This worked example follows a 72-residue minibinder modelled against a heme NO-binding domain-containing protein from Pseudomonadota. Every structure and every verdict on binding here was computed; none was measured in an experiment.

Target sequence: MKGVVFTEFLDFVSEALGSDVADDIIDDADVPNGGAYTAVGTYPYTEMQALVTALSRRTGKPVPDLLTLFGRHLCRRFAVRYPEFFTVQTSLFDFLESVDAYIHREVHKLYPDAELPVFRLTRYGSDAIDLDYESCRPLEALAEGMIHGAADHFRQPVAIAKLRVEHPAGPFVRFSIKHAA

Starting design: QRISFVEFAKKAADRYIYEIRKKKKNDDDDADKVIDRLKELKELLSDDDDDFLLTFFLFPAARAIFDKYFNQ

Predicted starting complex, target first:
Amino acid sequence: MKGVVFTEFLDFVSEALGSDVADDIIDDADVPNGGAYTAVGTYPYTEMQALVTALSRRTGKPVPDLLTLFGRHLCRRFAVRYPEFFTVQTSLFDFLESVDAYIHREVHKLYPDAELPVFRLTRYGSDAIDLDYESCRPLEALAEGMIHGAADHFRQPVAIAKLRVEHPAGPFVRFSIKHAA
Amino acid sequence: QRISFVEFAKKAADRYIYEIRKKKKNDDDDADKVIDRLKELKELLSDDDDDFLLTFFLFPAARAIFDKYFNQ
Repeated sequence: MKGVVFTEFLDFVSEALGSDVADDIIDDADVPNGGAYTAVGTYPYTEMQALVTALSRRTGKPVPDLLTLFGRHLCRRFAVRYPEFFTVQTSLFDFLESVDAYIHREVHKLYPDAELPVFRLTRYGSDAIDLDYESCRPLEALAEGMIHGAADHFRQPVAIAKLRVEHPAGPFVRFSIKHAA
Repeated sequence: QRISFVEFAKKAADRYIYEIRKKKKNDDDDADKVIDRLKELKELLSDDDDDFLLTFFLFPAARAIFDKYFNQ
């Protein structure tokens, strides 16, 4: 896992709960580097699991809820650091649809015979989108948080339901995304 | 035959840098800044990262940075 995920997680904890709580979860998790993550470094996913578990114990919040809050924070941070991320589209659903269309077009140009993991968007008019996504890790709650963060940017709040789908080609997660009131 | 989203994203970033360098004029500070941003995004990619993070955030950012340069 890339170090930027760790540095942003500790920033999220410091911003939400104070630097003392961030220090406490580092100590509780007993990570080998004492929390000295660098954005470009690579670190075991098990260290992220330990940090989130430590935060769950301290806050009493379930791990999925913390991952969703973190994902929302992470998207907001990327929007500040990479403002180009959102500049082309004016709505969340147009943005998500453009990501899907762009990826499939660029794959065809660079790798005309290649297959990607599942990434598939189905739009149901103006009201709803299904986003099918093959995850290599149990981070669907983080991904849900990031979709909410994008919705925040466009000021278009959504309700998200997620479902793990079993399929002969492999399991994937379906995000059912609908405009909230 | 099968590629990861990380492999695809790295290849796309390298292609964008190549196209900017090919079109770049001498003393083009804007082109150099765009190349540096694409290199930074590429440095944030990992072979063991979740593909959703890369697909949803870093890859569209790289494309938006590239398109902005070519639409000047």

The starting design was a bundle of three helices. Its first residues ran along the target's 114–118 loop, where the backbones of Gln1 and Ile3 hydrogen-bonded to the backbone of target Glu115. On helix 1, Phe5 and Phe8 lay against nonpolar target residues including Leu116, Pro117 and Leu110. Helix 2 offered charged partners, with binder Arg37 facing target Glu84 and binder Glu40 facing target Arg81. Helix 3 supplied most of the greasy surface: Phe57 sat among target Cys75, Phe78, Phe85 and Met146. In the loop before it, Asp48 formed a salt bridge with target Arg137.

Each step below was compared with the reference, meaning the best design so far.

### Step 1: F57Y

The substitution F57Y, on helix 3, left computed binding about level, and the starting design stayed the reference. Phe57 had been surrounded by target Cys75, Phe78, Phe85 and Met146. Tyr57 kept all four, touched Phe86 as well, and its side chain hydrogen-bonded to the backbone of Met146. The aromatic ring was preserved, which probably explains why so little changed.

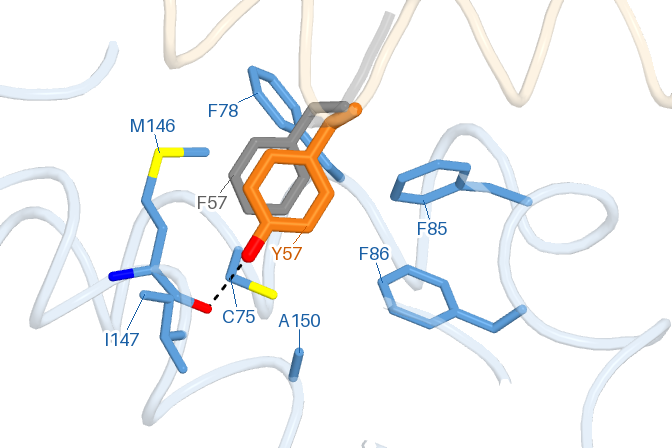
F57Y in close-up, with the old side chain gray, the new one orange and target residues, including Cys75, Phe78, Phe85 and Met146, blue. Here and below, any dashes link polar atoms that lie close in one sampled model; only those that persist from model to model count as bonds in the text.

### Step 2: Y16K

With Y16K, on helix 1, the design was predicted to bind worse, so the reference stood. Tyr16 had hydrogen-bonded to target Tyr102. Lys16 formed a salt bridge with target Glu106 instead, a sensible pairing of opposite charges. That gain evidently did not pay for the change, perhaps because the aromatic ring was lost.

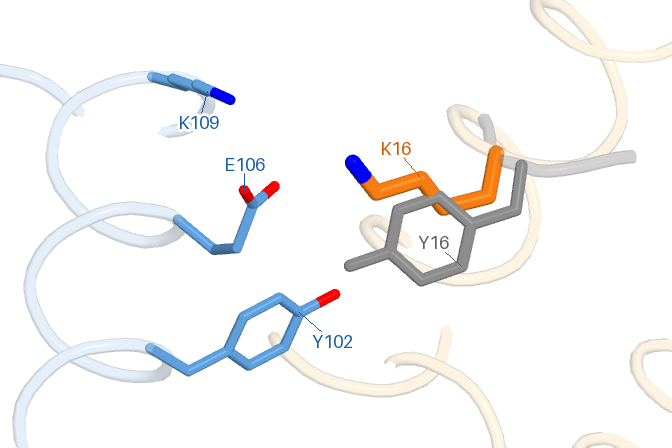
Y16K in close-up, beside target Tyr102, Glu106 and Lys109.

### Step 3: F56V

F56V, on helix 3, made no real difference to the modelled interface, and the reference was kept. Phe56 had touched target Phe95, Leu96 and Ala150. The smaller Val56 gave those up and met Phe119 instead. One nonpolar contact surface replaced another, which may be why the prediction held steady.

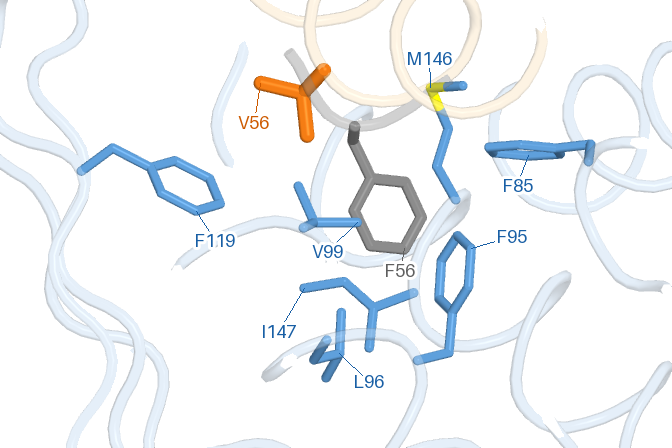
F56V in close-up, with target residues including Phe95, Leu96 and Phe119.

### Step 4: E40N

Computed binding stayed about where it was after E40N, on helix 2, and the reference did not change. Glu40 had made a salt bridge with target Arg81 and a hydrogen bond to Tyr82. Asn40, which carries no charge, held no lasting contact with the target. The prediction therefore seems to have put little weight on this charge pair.

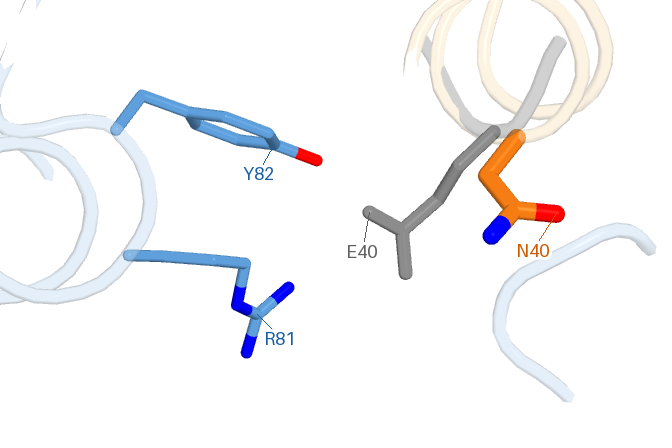
E40N in close-up, near target Arg81 and Tyr82.

### Step 5: S4V

S4V, in the loop leading into helix 1, was predicted to bind about as well as the reference, which was retained. Ser4 had only grazed target Leu116, and Val4 made no steady contact at all. Nearby, Ile3 lost its backbone hydrogen bond with Glu115, while Phe56 gained contacts with Val99 and Phe119. A residue with so little contact probably had little to lose.

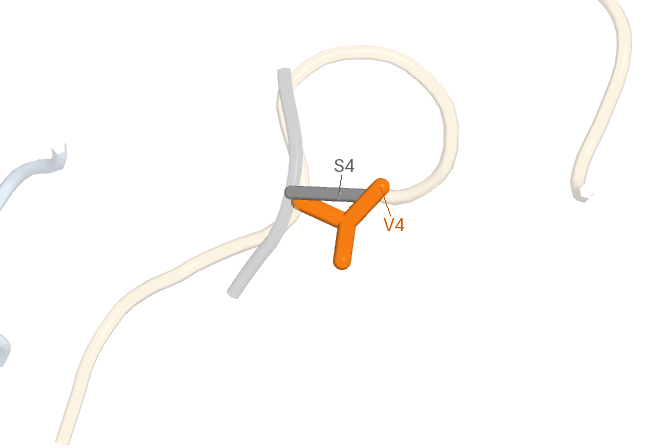
S4V in close-up, where no target residue is near enough to be drawn.

### Step 6: Y16F

Y16F returned to helix 1 and left the modelled interface essentially unchanged; the reference still had Tyr16. Removing the hydroxyl ended the hydrogen bond to target Tyr102, and Phe16 only brushed Glu106. Since phenylalanine was tolerated where lysine was not, the ring appears to matter more here than the hydrogen bond.

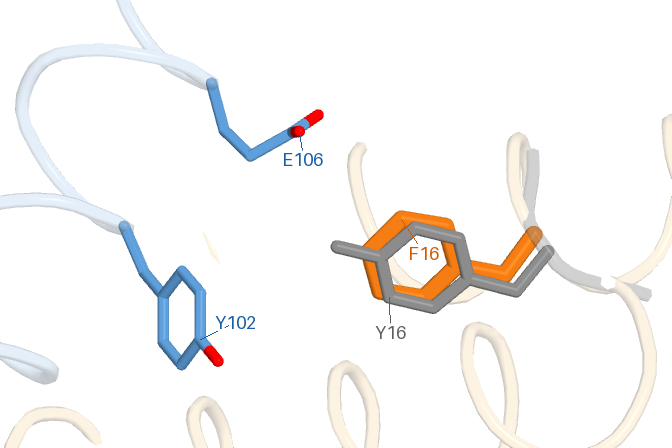
Y16F in close-up, beside target Tyr102 and Glu106.

### Step 7: F5Q, L45H and D48A

Three substitutions arrived together: F5Q on helix 1, and L45H and D48A in the loop after helix 2. The modelled interface deteriorated sharply, and the reference was kept. Before the change, Phe5 had lain on target Leu116, Pro117 and Phe119, the backbone of Leu45 had hydrogen-bonded to Lys2, and Asp48 had paired with Arg137. Afterwards the model could not place these residues reliably, so there were no new contacts to interpret. Polar glutamine suits that greasy patch poorly and may have contributed, but the three effects cannot be separated.

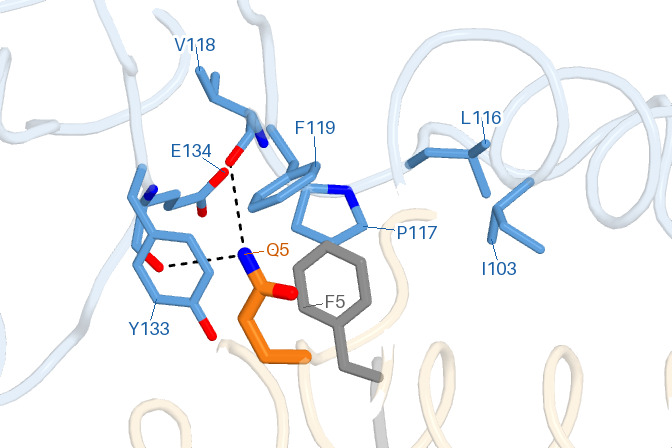
F5Q in close-up, with target residues including Leu116, Pro117 and Phe119.

### Step 8: P60M

P60M, on helix 3, was predicted to bind better and became the new reference. Pro60 had touched target Phe85 and Val99, and Met60 touched the same two. Elsewhere, Phe52 reached Phe119 and Phe56 reached Val99, while Arg37 and Glu40 each lost a hydrogen bond. The contacts at position 60 do not explain the gain, though methionine's longer nonpolar side chain may fill the space more fully.

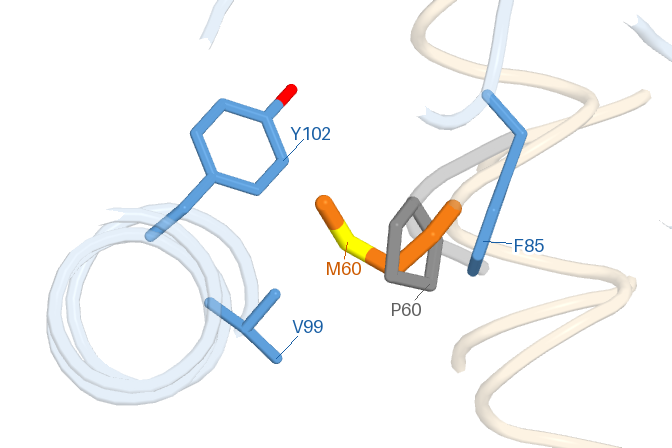
P60M in close-up, with target Phe85, Val99 and Tyr102.

### Step 9: I65R

I65R, near the end of helix 3, sent computed binding down, and the design with Met60 remained the reference. Ile65 had rested against target Glu84, and so did Arg65. Arginine might be expected to pair with that acid, yet no salt bridge appeared in the model. The contacts at this position do not account for the loss.

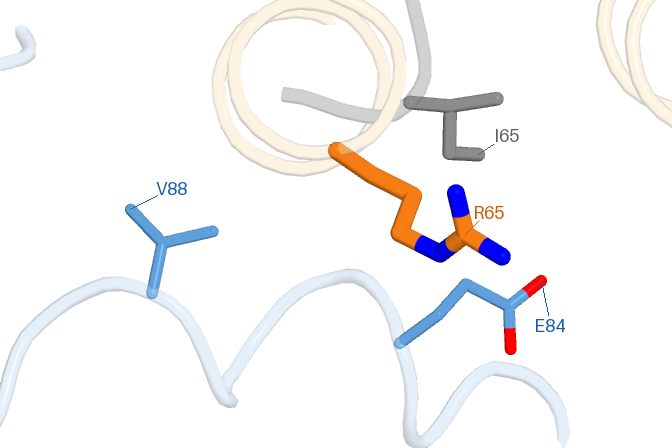
I65R in close-up, with the old binder laid onto the new pose near target Glu84 and Val88.

### Step 10: I3M

I3M, in the opening loop, was predicted to bind about equally well, so the reference was unchanged. Ile3 had touched target Tyr111, Ala114 and Leu116. Met3 kept the first two, lost Leu116, and preserved the backbone pairing with Glu115. Both side chains are nonpolar and similar in bulk, which fits the flat result.

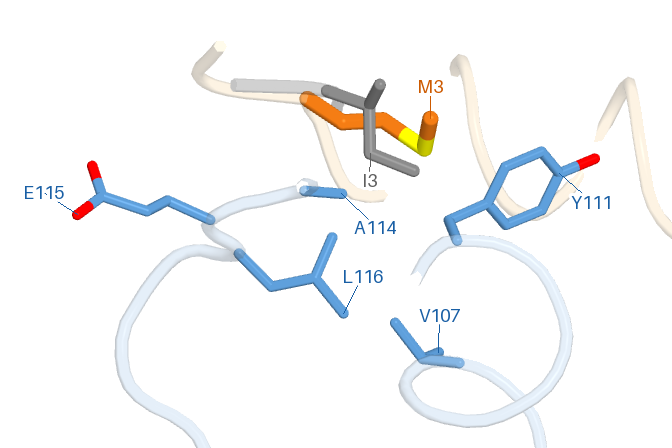
I3M in close-up, with target residues including Tyr111, Ala114, Glu115 and Leu116.

### Step 11: F5I, F8I and L44Y

This step combined F5I and F8I, both on helix 1, with L44Y on helix 2. Together they were predicted to bind worse, and the reference was retained. Phe5 had covered target Ile103, Leu116, Pro117 and Phe119, whereas Ile5 only skimmed Ile103. Ile8 kept Val107 and met Tyr111, but lost Glu106 and Leu110. Tyr44 gave up Val4, stayed on Ala39, and gained Val40 and a hydrogen bond to Arg81. The smaller side chains on helix 1 may have left nonpolar surface uncovered, though no single substitution can be blamed.

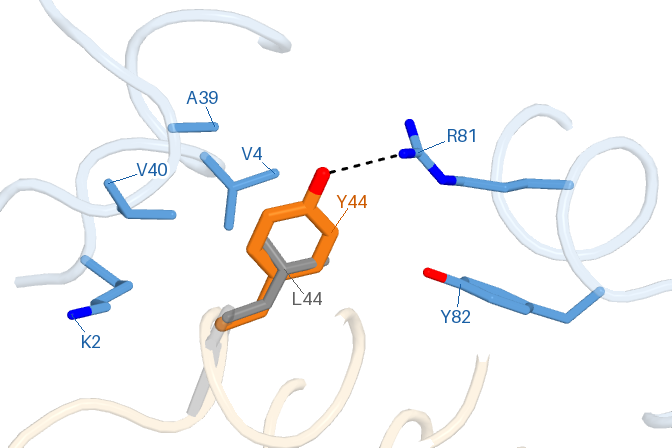
L44Y in close-up, with target residues including Val4, Ala39, Val40 and Arg81.

### Step 12: F56I

F56I, on helix 3, improved the modelled interface and became the new reference. Phe56 had by now settled against target Val99, Ile103 and Phe119; Ile56 kept the last two. Nearby, Phe52 picked up Leu139 and Leu142, and Tyr16 moved its hydrogen bond from Tyr102 to Glu106. A compact nonpolar side chain may simply fit this spot better, in line with valine having been tolerated in the earlier background.

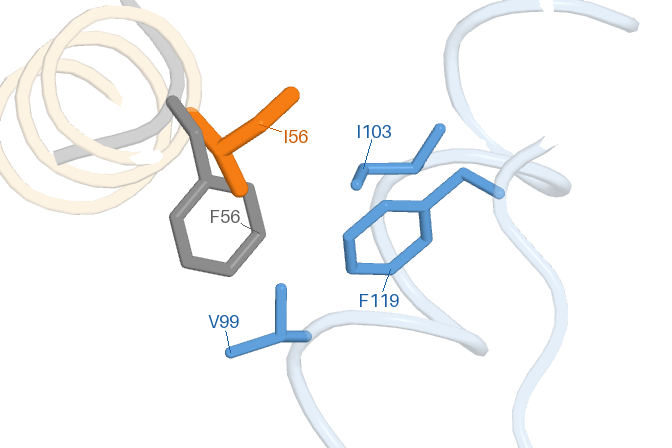
F56I in close-up, with target Val99, Ile103 and Phe119.

### Step 13: F59L

After F59L, on helix 3, computed binding was about the same, and the reference kept Phe59. Phe59 had touched target Tyr102, Ile103 and Glu106, while Leu59 held only Tyr102. Leu58 gained contact with Tyr82. Leucine is still nonpolar, which may be enough at this position.

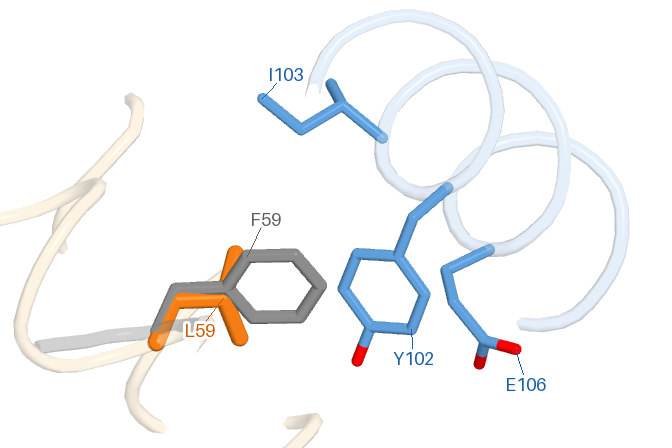
F59L in close-up, with target Tyr102, Ile103 and Glu106.

### Step 14: S4T, E43L and L45I

Three substitutions were made at once: S4T in the first loop, E43L on helix 2 and L45I in the loop after it. The combination was predicted to bind better and became the new reference. Leu43 kept the backbone hydrogen bond to target Lys2 and added contact with Val40, a plausible match of two nonpolar side chains. Thr4 and Ile45 stayed as lightly engaged as their predecessors. Asp50 gained a hydrogen bond to Tyr133, and Asp51 one to the backbone of Cys136. The credit belongs to the set, since none was tried alone in this form.

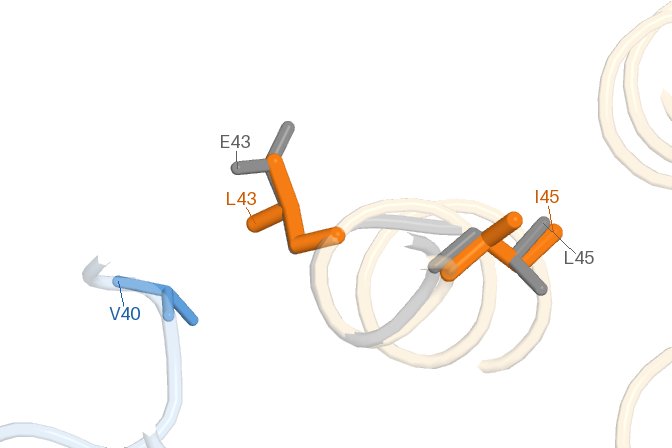
E43L and L45I in close-up, near target Val40.

### Step 15: D47K

D47K, in the loop between helices 2 and 3, made the modelled interface deteriorate, and the reference was left as it stood. Asp47 had hydrogen-bonded to target Thr42, and Lys47 found no steady partner. Asp51 also lost a hydrogen bond to the backbone of Arg137. Losing the polar contact with Thr42 probably contributed.

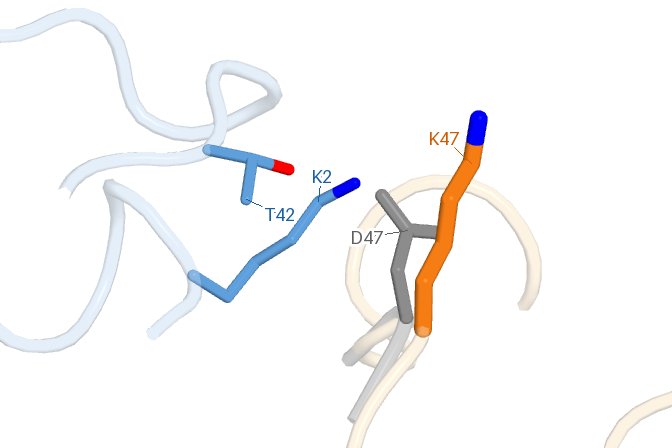
D47K in close-up, near target Lys2 and Thr42.

### The resulting design

The best design was the one from step 14, carrying S4T, E43L, L45I, F56I and P60M. It was predicted to bind far better than the starting design.

Final design: QRITFVEFAKKAADRYIYEIRKKKKNDDDDADKVIDRLKELKLLISDDDDDFLLTIFLFMAARAIFDKYFNQ

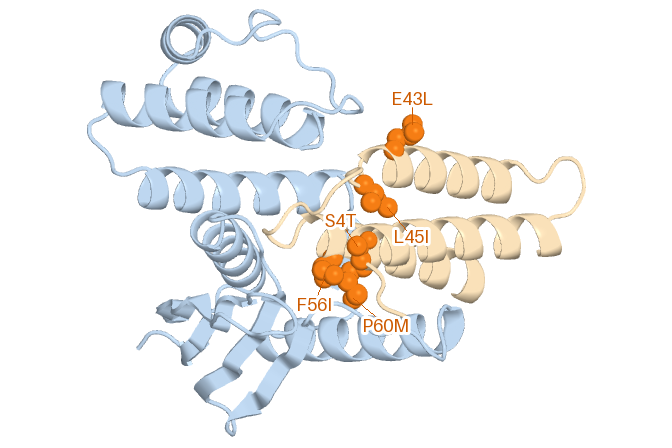
The whole final complex, with the target pale blue, the binder pale orange and the side chains that differ from the start shown as orange spheres.

### What this target wants from a binder

The predictions favor a nonpolar helix 3 against the target's greasy surface. Position 56 did best with isoleucine beside Ile103 and Phe119, and position 60 with methionine beside Phe85 and Val99. Position 57 wants an aromatic ring among Cys75, Phe78, Phe85 and Met146, and tyrosine served as well as phenylalanine. Position 65 favored isoleucine over arginine, despite the nearby Glu84.

On helix 1, position 16 seems to need a ring more than a hydroxyl, and lysine is best avoided. Phenylalanine at position 5 looks worth keeping: both sets that replaced it were predicted to bind worse, though other changes came with them. Leucine at position 43 is promising beside Val40, with the same caution about shared credit.

In the loop before helix 3, aspartate at position 47 was favored over lysine. Asp51, paired with Arg137 in the final model, was never varied, so its importance is only suggested. Positions 3, 4, 40 and 59 each tolerated the single substitution tried there, which makes them reasonable places for further changes.